The starting binder laid the face of a β-sheet over a loop and the adjoining helix of a glutaredoxin domain-containing protein from Actinomycetota. That surface mixed aromatic side chains with arginines and small residues. All structures and outcomes described here were computed, not measured.

Target sequence: MAARSDVSQDVATDNQLIMYSTPWCGYCRRLKSQMDRAGIPYTEIDITDDPESTAFVESVNGGNQTVPTVRLPDGRALTNPTLPQLTAALAATS

Starting binder, a 74-residue minibinder: DDISYFYEFEVDREDAIRIYEIFKPLLEKYGSVEETVDGDSWTLITGDRDIRVQLFFEMEGDRAIVYIFLRFYR

In silico complex, binder last:
Amino acid sequence: MAARSDVSQDVATDNQLIMYSTPWCGYCRRLKSQMDRAGIPYTEIDITDDPESTAFVESVNGGNQTVPTVRLPDGRALTNPTLPQLTAALAATS
Amino acid sequence: DDISYFYEFEVDREDAIRIYEIFKPLLEKYGSVEETVDGDSWTLITGDRDIRVQLFFEMEGDRAIVYIFLRFYR
């Protein structure tokens, strides 16, 4: 368990994986659980009543507030990714 | 506002398939069931004006994780 948090491995600016969500998003809850089980560290941001986070999600989804939306450490965004898609994208940023 | 519940549990794959088969007809009482079968990721989604029900089945070899999401509209 603790070893999964070590995936960050002293990267000084990590914690850059951000999952944008809402409380009523079933797909968000599943992805969160999948990331937890895989030991992938992330920060969750609830976009409800948060204009700045909502604007970001809209900017990467053609104006839609589609969640889950994941922002990678390199700044790329993935909309409703599968865990393999997310894992592959993270490997490409290292 | 709305109330939601989220449950998850790990079972063997055979049990996950049984759960899927049992719940699919039961969920039809809430409306048409949207079914997606995509390899090892299966979903059952339905709802009416009072409730949204989403079941996710994530298979991995002989194991599976079943996720249950319920949302009650207020």

A script chose the replacements, all in the binder, and each variant was compared with the baseline, the best design up to that point.

## Variant 1: D2S and R71K

D2, in a loop, and R71, on strand 5, both rested against target W24. With D2S and R71K, predicted affinity fell, so the baseline stayed. K71 still met W24, but S2 only grazed it, and binder F69 lost target R29. Smaller side chains probably covered the indole ring less well.

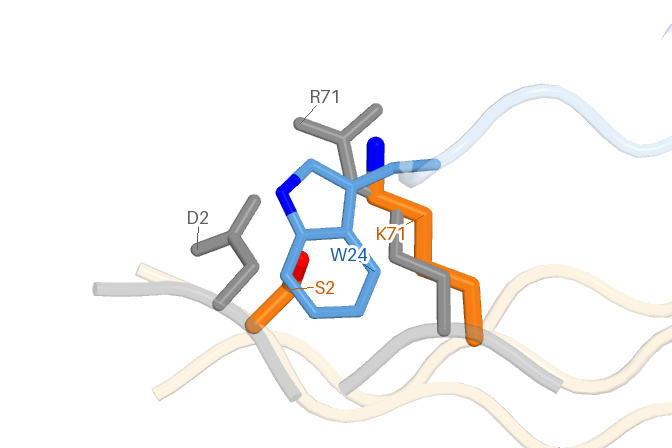
R71K and D2S beside target W24, with old side chains in gray, new ones in orange and target residues in blue. These views use one predicted model apiece and draw its polar contacts as dashes; some don't hold up in repeat predictions, and the text doesn't count them.

## Variant 2: Y67E and R71P

On strand 5, Y67 lay against target R30 and S33, and R71 against W24. Y67E with R71P sharply reduced modelled binding and was discarded. No reliable pose emerged. Glutamate removed an aromatic surface, and proline lacks the backbone NH used in strand pairing, so either could have been responsible.

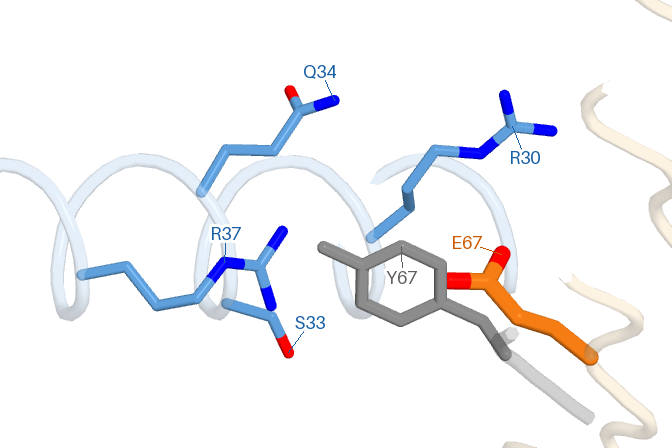
Y67E near target R30, S33, Q34 and R37.

## Variant 3: D2I, E8G and F69W

D2 touched target W24, E8 hydrogen-bonded to S33, and F69 covered W24, C25, G26 and R29. The D2I, E8G and F69W variant was predicted to bind far less tightly than the baseline and could not be placed with confidence. Tryptophan may have crowded the site, while glycine removed a hydrogen-bonding side chain and tends to destabilize strands.

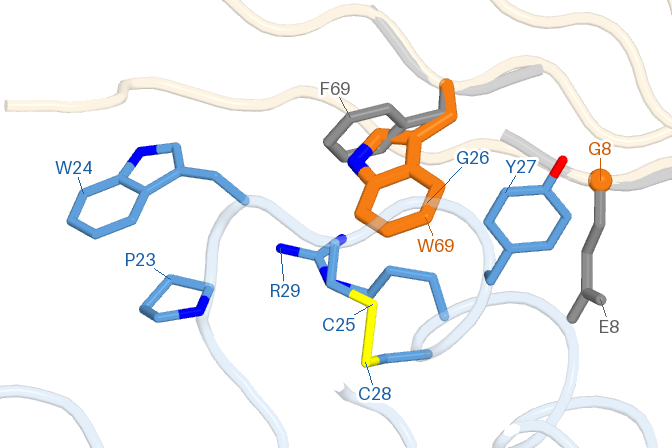
F69W and E8G, laid onto the earlier design's pose, with target residues P23 through R29.

## Variant 4: S4D, I45R and F56H

S4 brushed target P23, W24 and R29, I45 brushed Y27, and F56 sat on G26, Y27 and R30. With S4D, I45R and F56H, expected affinity dropped steeply, and the baseline stood. The pose was uncertain. All three replacements added polarity, which plausibly suited this aromatic patch poorly.

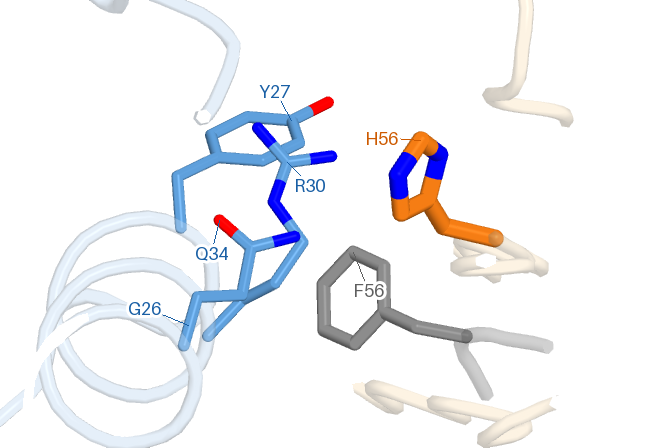
F56H near target G26, Y27, R30 and Q34.

## Variant 5: Q54N and E58D

On strand 4, Q54 lightly touched target G26 and Y27, while E58 lay along R30 and formed a salt bridge with it. Q54N and E58D together did essentially nothing to predicted binding and were not kept. D58 held the salt bridge and added a hydrogen bond to target Q34, but packing against R30 lapsed, as did that of binder Y67 against target S33. Gains and losses may have cancelled.

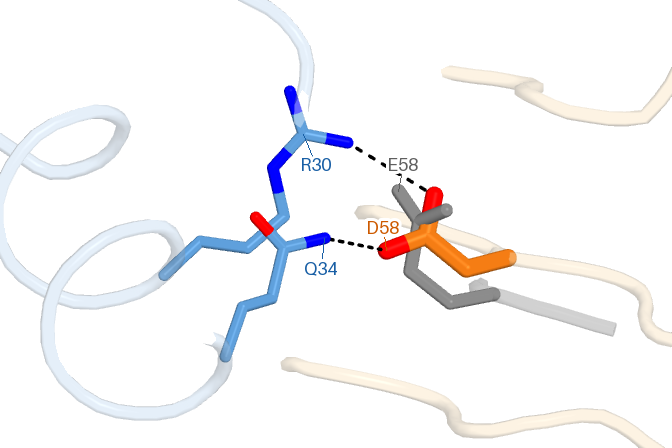
E58D with target R30 and Q34.

## Variant 6: D1E and F6I

D1 had no lasting target contact, whereas F6, on strand 1, leaned on target R29 and R30. The D1E and F6I variant was modelled as binding much more weakly, without a dependable pose, and was dropped. F6I was the likelier cause, since isoleucine lacks the flat ring that can lie along an arginine.

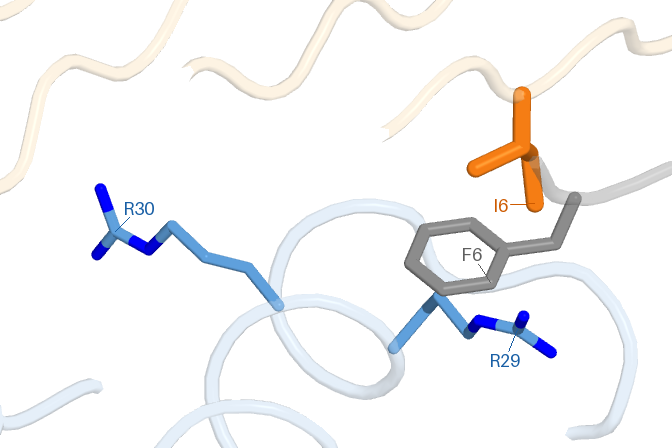
F6I beside target R29 and R30.

## Variant 7: S4I and E58D

S4 only skimmed target P23, W24 and R29, and E58 paired with R30. With S4I and E58D, predicted affinity rose, and this variant became the baseline. I4 settled against W24, D58 again engaged R30 and Q34, and binder S41 gained a hydrogen bond to R30. Because E58D had been part of a neutral pair in variant 5, the added nonpolar contact of I4 was an attractive explanation, though neither replacement was tested alone.

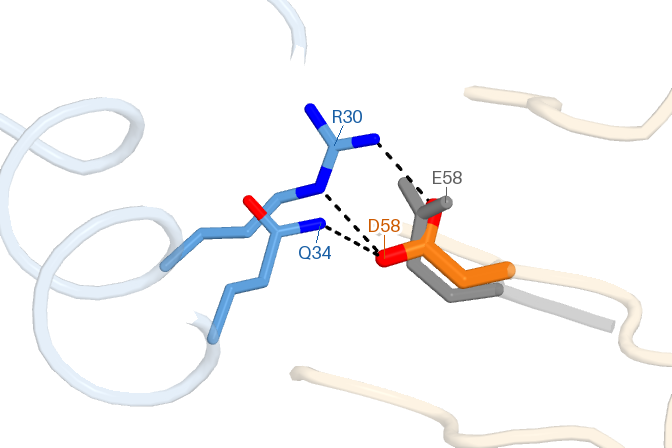
E58D between target R30 and Q34.

## Variant 8: F6M, I45E and F69Y

In the new baseline, F6 contacted target R29, I45 contacted Y27, and F69 spanned W24 to G26 and R29. Combining F6M, I45E and F69Y greatly reduced computed binding, so none was retained. No trustworthy pose was found. Losing a ring, placing a charge against Y27 or burying a hydroxyl could each have hurt.

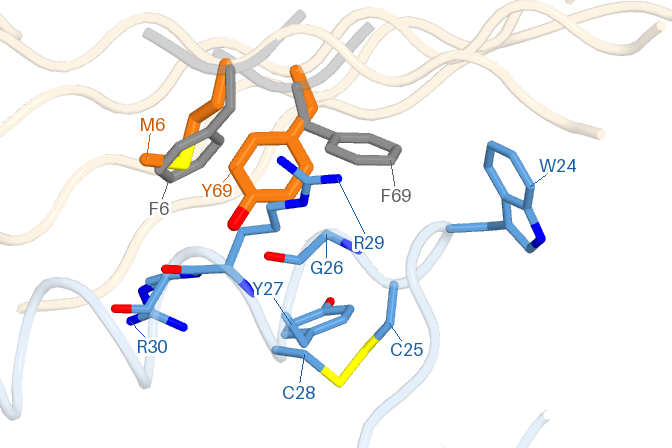
F69Y and F6M, laid onto the earlier design's pose, with target residues W24 through R30.

## Variant 9: F6M, I45V and F56E

F6 met target R29, I45 met Y27, and F56 covered G26, Y27 and R30. The F6M, I45V and F56E variant was expected to bind far less tightly than the baseline, and its placement was unresolved. A carboxylate probably made a poor cover for glycine and tyrosine, even with R30 nearby, although F6M had also appeared in the previous large loss.

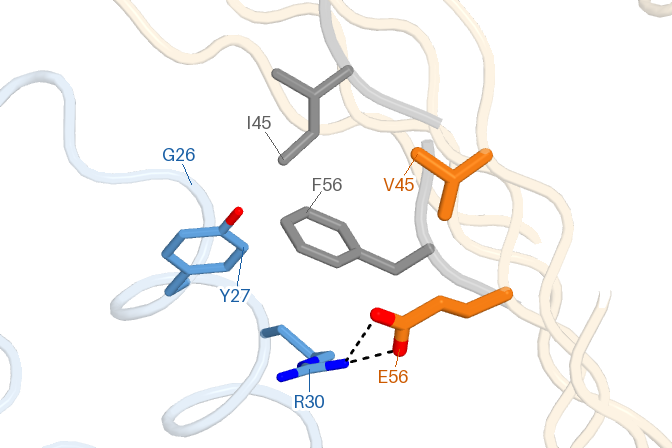
F56E and I45V near target G26, Y27 and R30.

## Variant 10: F56Y and R71Q

F56 lay over target G26, Y27 and R30, and R71 flanked W24. With F56Y and R71Q, predicted affinity decreased, leaving the baseline in place. Y56 kept its neighbors and added a hydrogen bond to the Y27 backbone, but Q71 hardly reached W24. As in variant 1, giving up arginine's broad, flat tip beside the indole may have been costly.

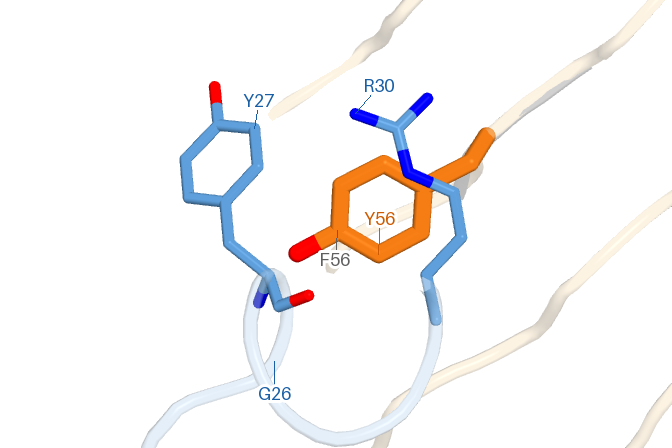
F56Y over target G26, Y27 and R30.

## Variant 11: D58E and F69L

D58 linked target R30 and Q34, while F69 covered W24, C25, G26 and R29. D58E with F69L reduced modelled binding and was set aside. E58 kept the salt bridge but lost Q34, and L69 lost C25. Binder I4 gained target P23, and binder Q54 hydrogen-bonded to the backbone of W24 and G26, but these additions apparently did not compensate.

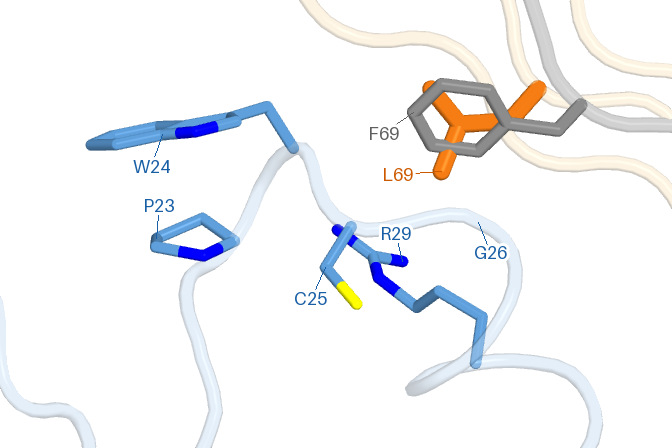
F69L with target P23, W24, C25, G26 and R29.

## Variant 12: Y67W and F69V

Y67 rested on target R30 and S33, and F69 on the patch around G26. The Y67W and F69V variant was predicted to bind much less tightly, so both original rings stayed. W67 preserved the tyrosine's contacts, whereas V69 merely grazed G26. Valine was probably too short to fill the space above a residue with no side chain.

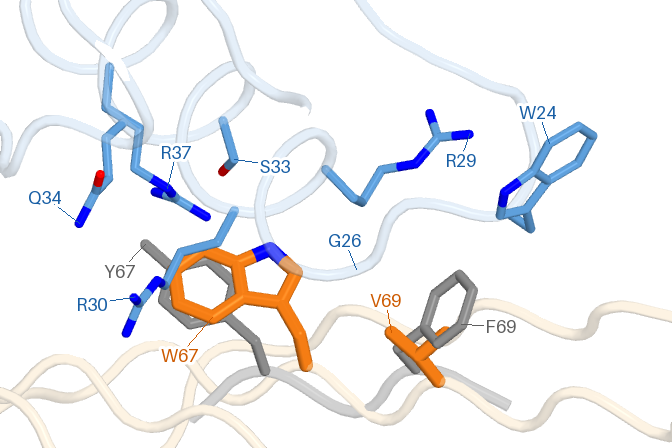
Y67W and F69V with target W24, G26, R29, R30, S33, Q34 and R37.

## Variant 13: D2W and I4D

D2 no longer had a stable target contact, while I4 pressed against target W24. With D2W and I4D, computed affinity fell a long way, and the baseline held. Neither new residue engaged the target consistently, and binder F69 lost target C25, although binder Q54 gained a hydrogen bond to the G26 backbone. This supported the inference that position 4 favored a nonpolar partner for W24.

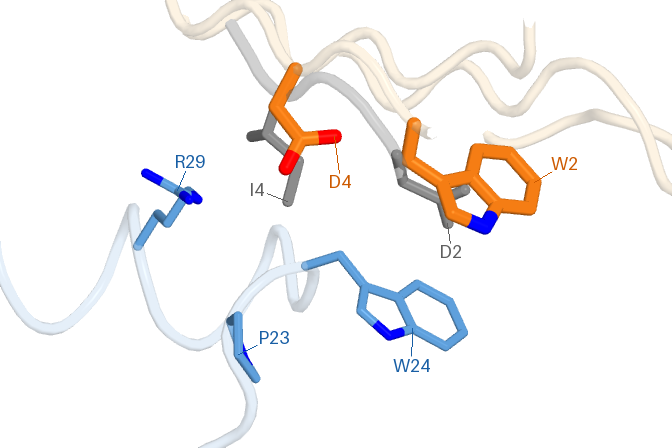
I4D and D2W near target P23, W24 and R29.

## Variant 14: I4T, D58T and Y67H

I4 touched target W24, D58 bonded to R30 and Q34, and Y67 lay on R30 and S33. I4T, D58T and Y67H together severely reduced predicted binding and were rejected. No convincing pose remained. The variant gave up both nonpolar surface and a charge partner for R30, and those effects could not be separated.

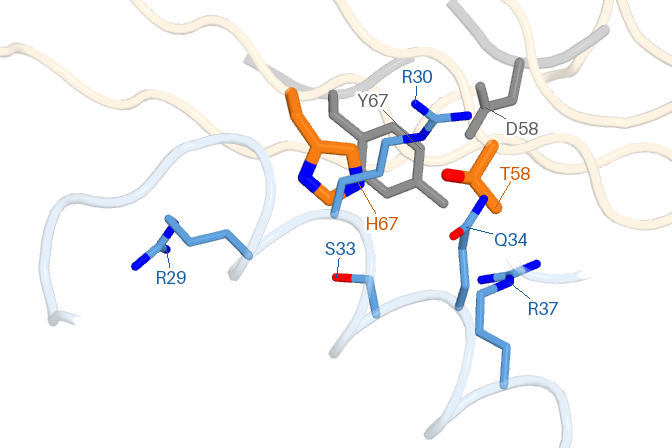
Y67H and D58T with target R29, R30, S33, Q34 and R37.

## Variant 15: I3P and S41E

I3 made no persistent target contact, and S41, on strand 3, hydrogen-bonded to target R30. The I3P and S41E variant was modelled as binding about as tightly as the baseline and was not adopted. E41 lay against R30 and T82 and hydrogen-bonded to Q34 and the L83 backbone. The backbones of binder W42 and F57 also bonded to R30, and binder T43 met target Y27. The contacts did not explain the flat result, though proline in strand 1 may have offset a gain.

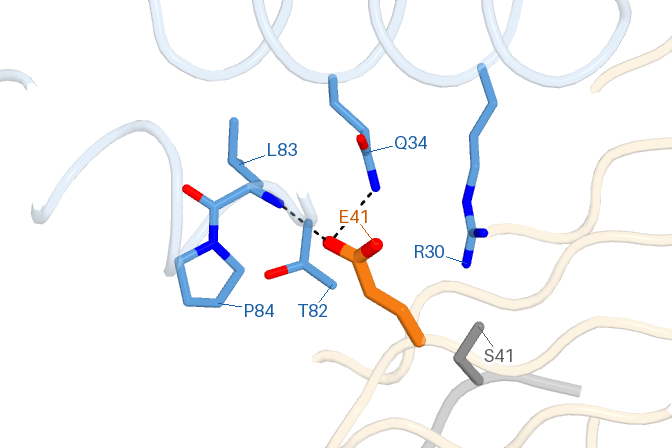
S41E among target R30, Q34, T82, L83 and P84.

## Variant 16: T36I, S41E and E60Y

Binder T36 and E60 had no regular contact with the target, and S41 bonded to target R30. With T36I, S41E and E60Y, expected affinity increased, and all three entered the baseline. E41 again reached R30, Q34, T82 and L83, while binder T43 and the backbones of W42 and F57 hydrogen-bonded to R30. I36 just brushed target Y27, and Y60 made no steady contact. The polar network around R30 plausibly helped, but it had largely been present in variant 15, so the other replacements may have mattered too.

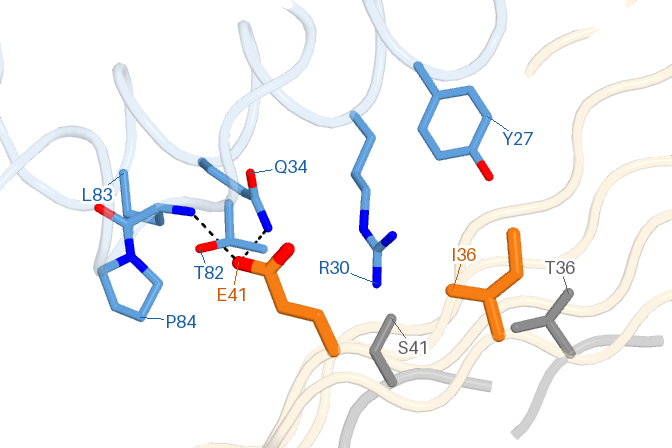
S41E and T36I with target Y27, R30, Q34, T82, L83 and P84.

## Variant 17: E8D, E41H and I45M

E8 bonded to target S33 and R37, E41 connected R30 and Q34 with T82 and L83, and I45 lay on Y27. E8D, E41H and I45M together reduced predicted binding and were not carried forward. D8 and M45 kept their predecessors' contacts, but H41 scarcely touched R30, and the hydrogen bonds to it from binder W42, T43 and F57 vanished. Added packing by binder I4 and F6 was evidently insufficient, suggesting that glutamate had organized the network.

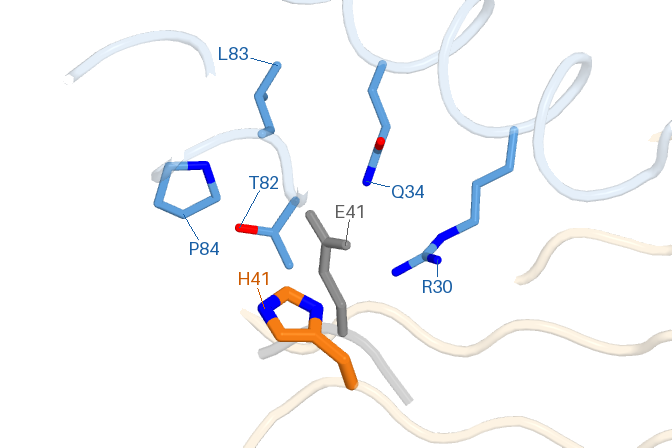
E41H near target R30, Q34, T82, L83 and P84.

## What the predictions favored

The best design was variant 16, carrying S4I, T36I, S41E, E58D and E60Y. Its modelled interface was confident, and its predicted binding was far better than that of the start.

Final binder: DDIIYFYEFEVDREDAIRIYEIFKPLLEKYGSVEEIVDGDEWTLITGDRDIRVQLFFDMYGDRAIVYIFLRFYR

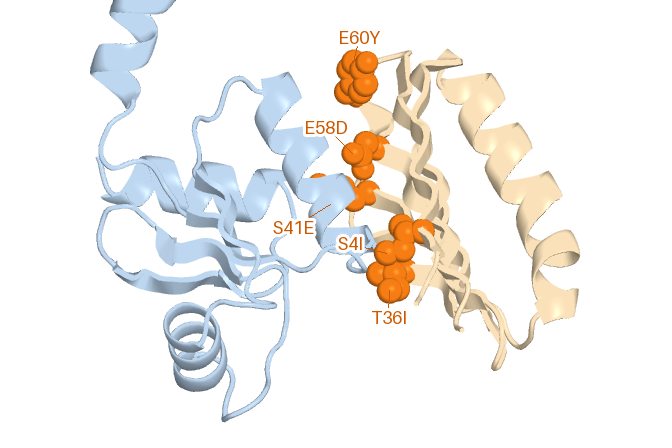
The whole final complex, with the target in pale blue, the binder in pale orange and side chains that differ from the start as orange spheres.

Around target W24 to R29, the predictions favored nonpolar and aromatic cover: binder I4 against W24 with R71 alongside, F69 and F56 over G26, I45 on Y27, and F6 along R29. Farther along the target helix, they favored acidic side chains, with binder D58 and E41 engaging R30 and Q34, E41 extending to T82 and L83, and E8 meeting S33 and R37. Binder Y67 supplied a ring against R30 and S33.

The changes to avoid, by these predictions, were acidic residues at binder positions 4, 45 and 56, loss of the rings at 6, 56, 67 or 69, and shorter side chains at 71. Position 69 appeared especially particular, since variants with larger and smaller residues there all fared worse. Every replacement was tested alongside others, so these preferences remained inferences.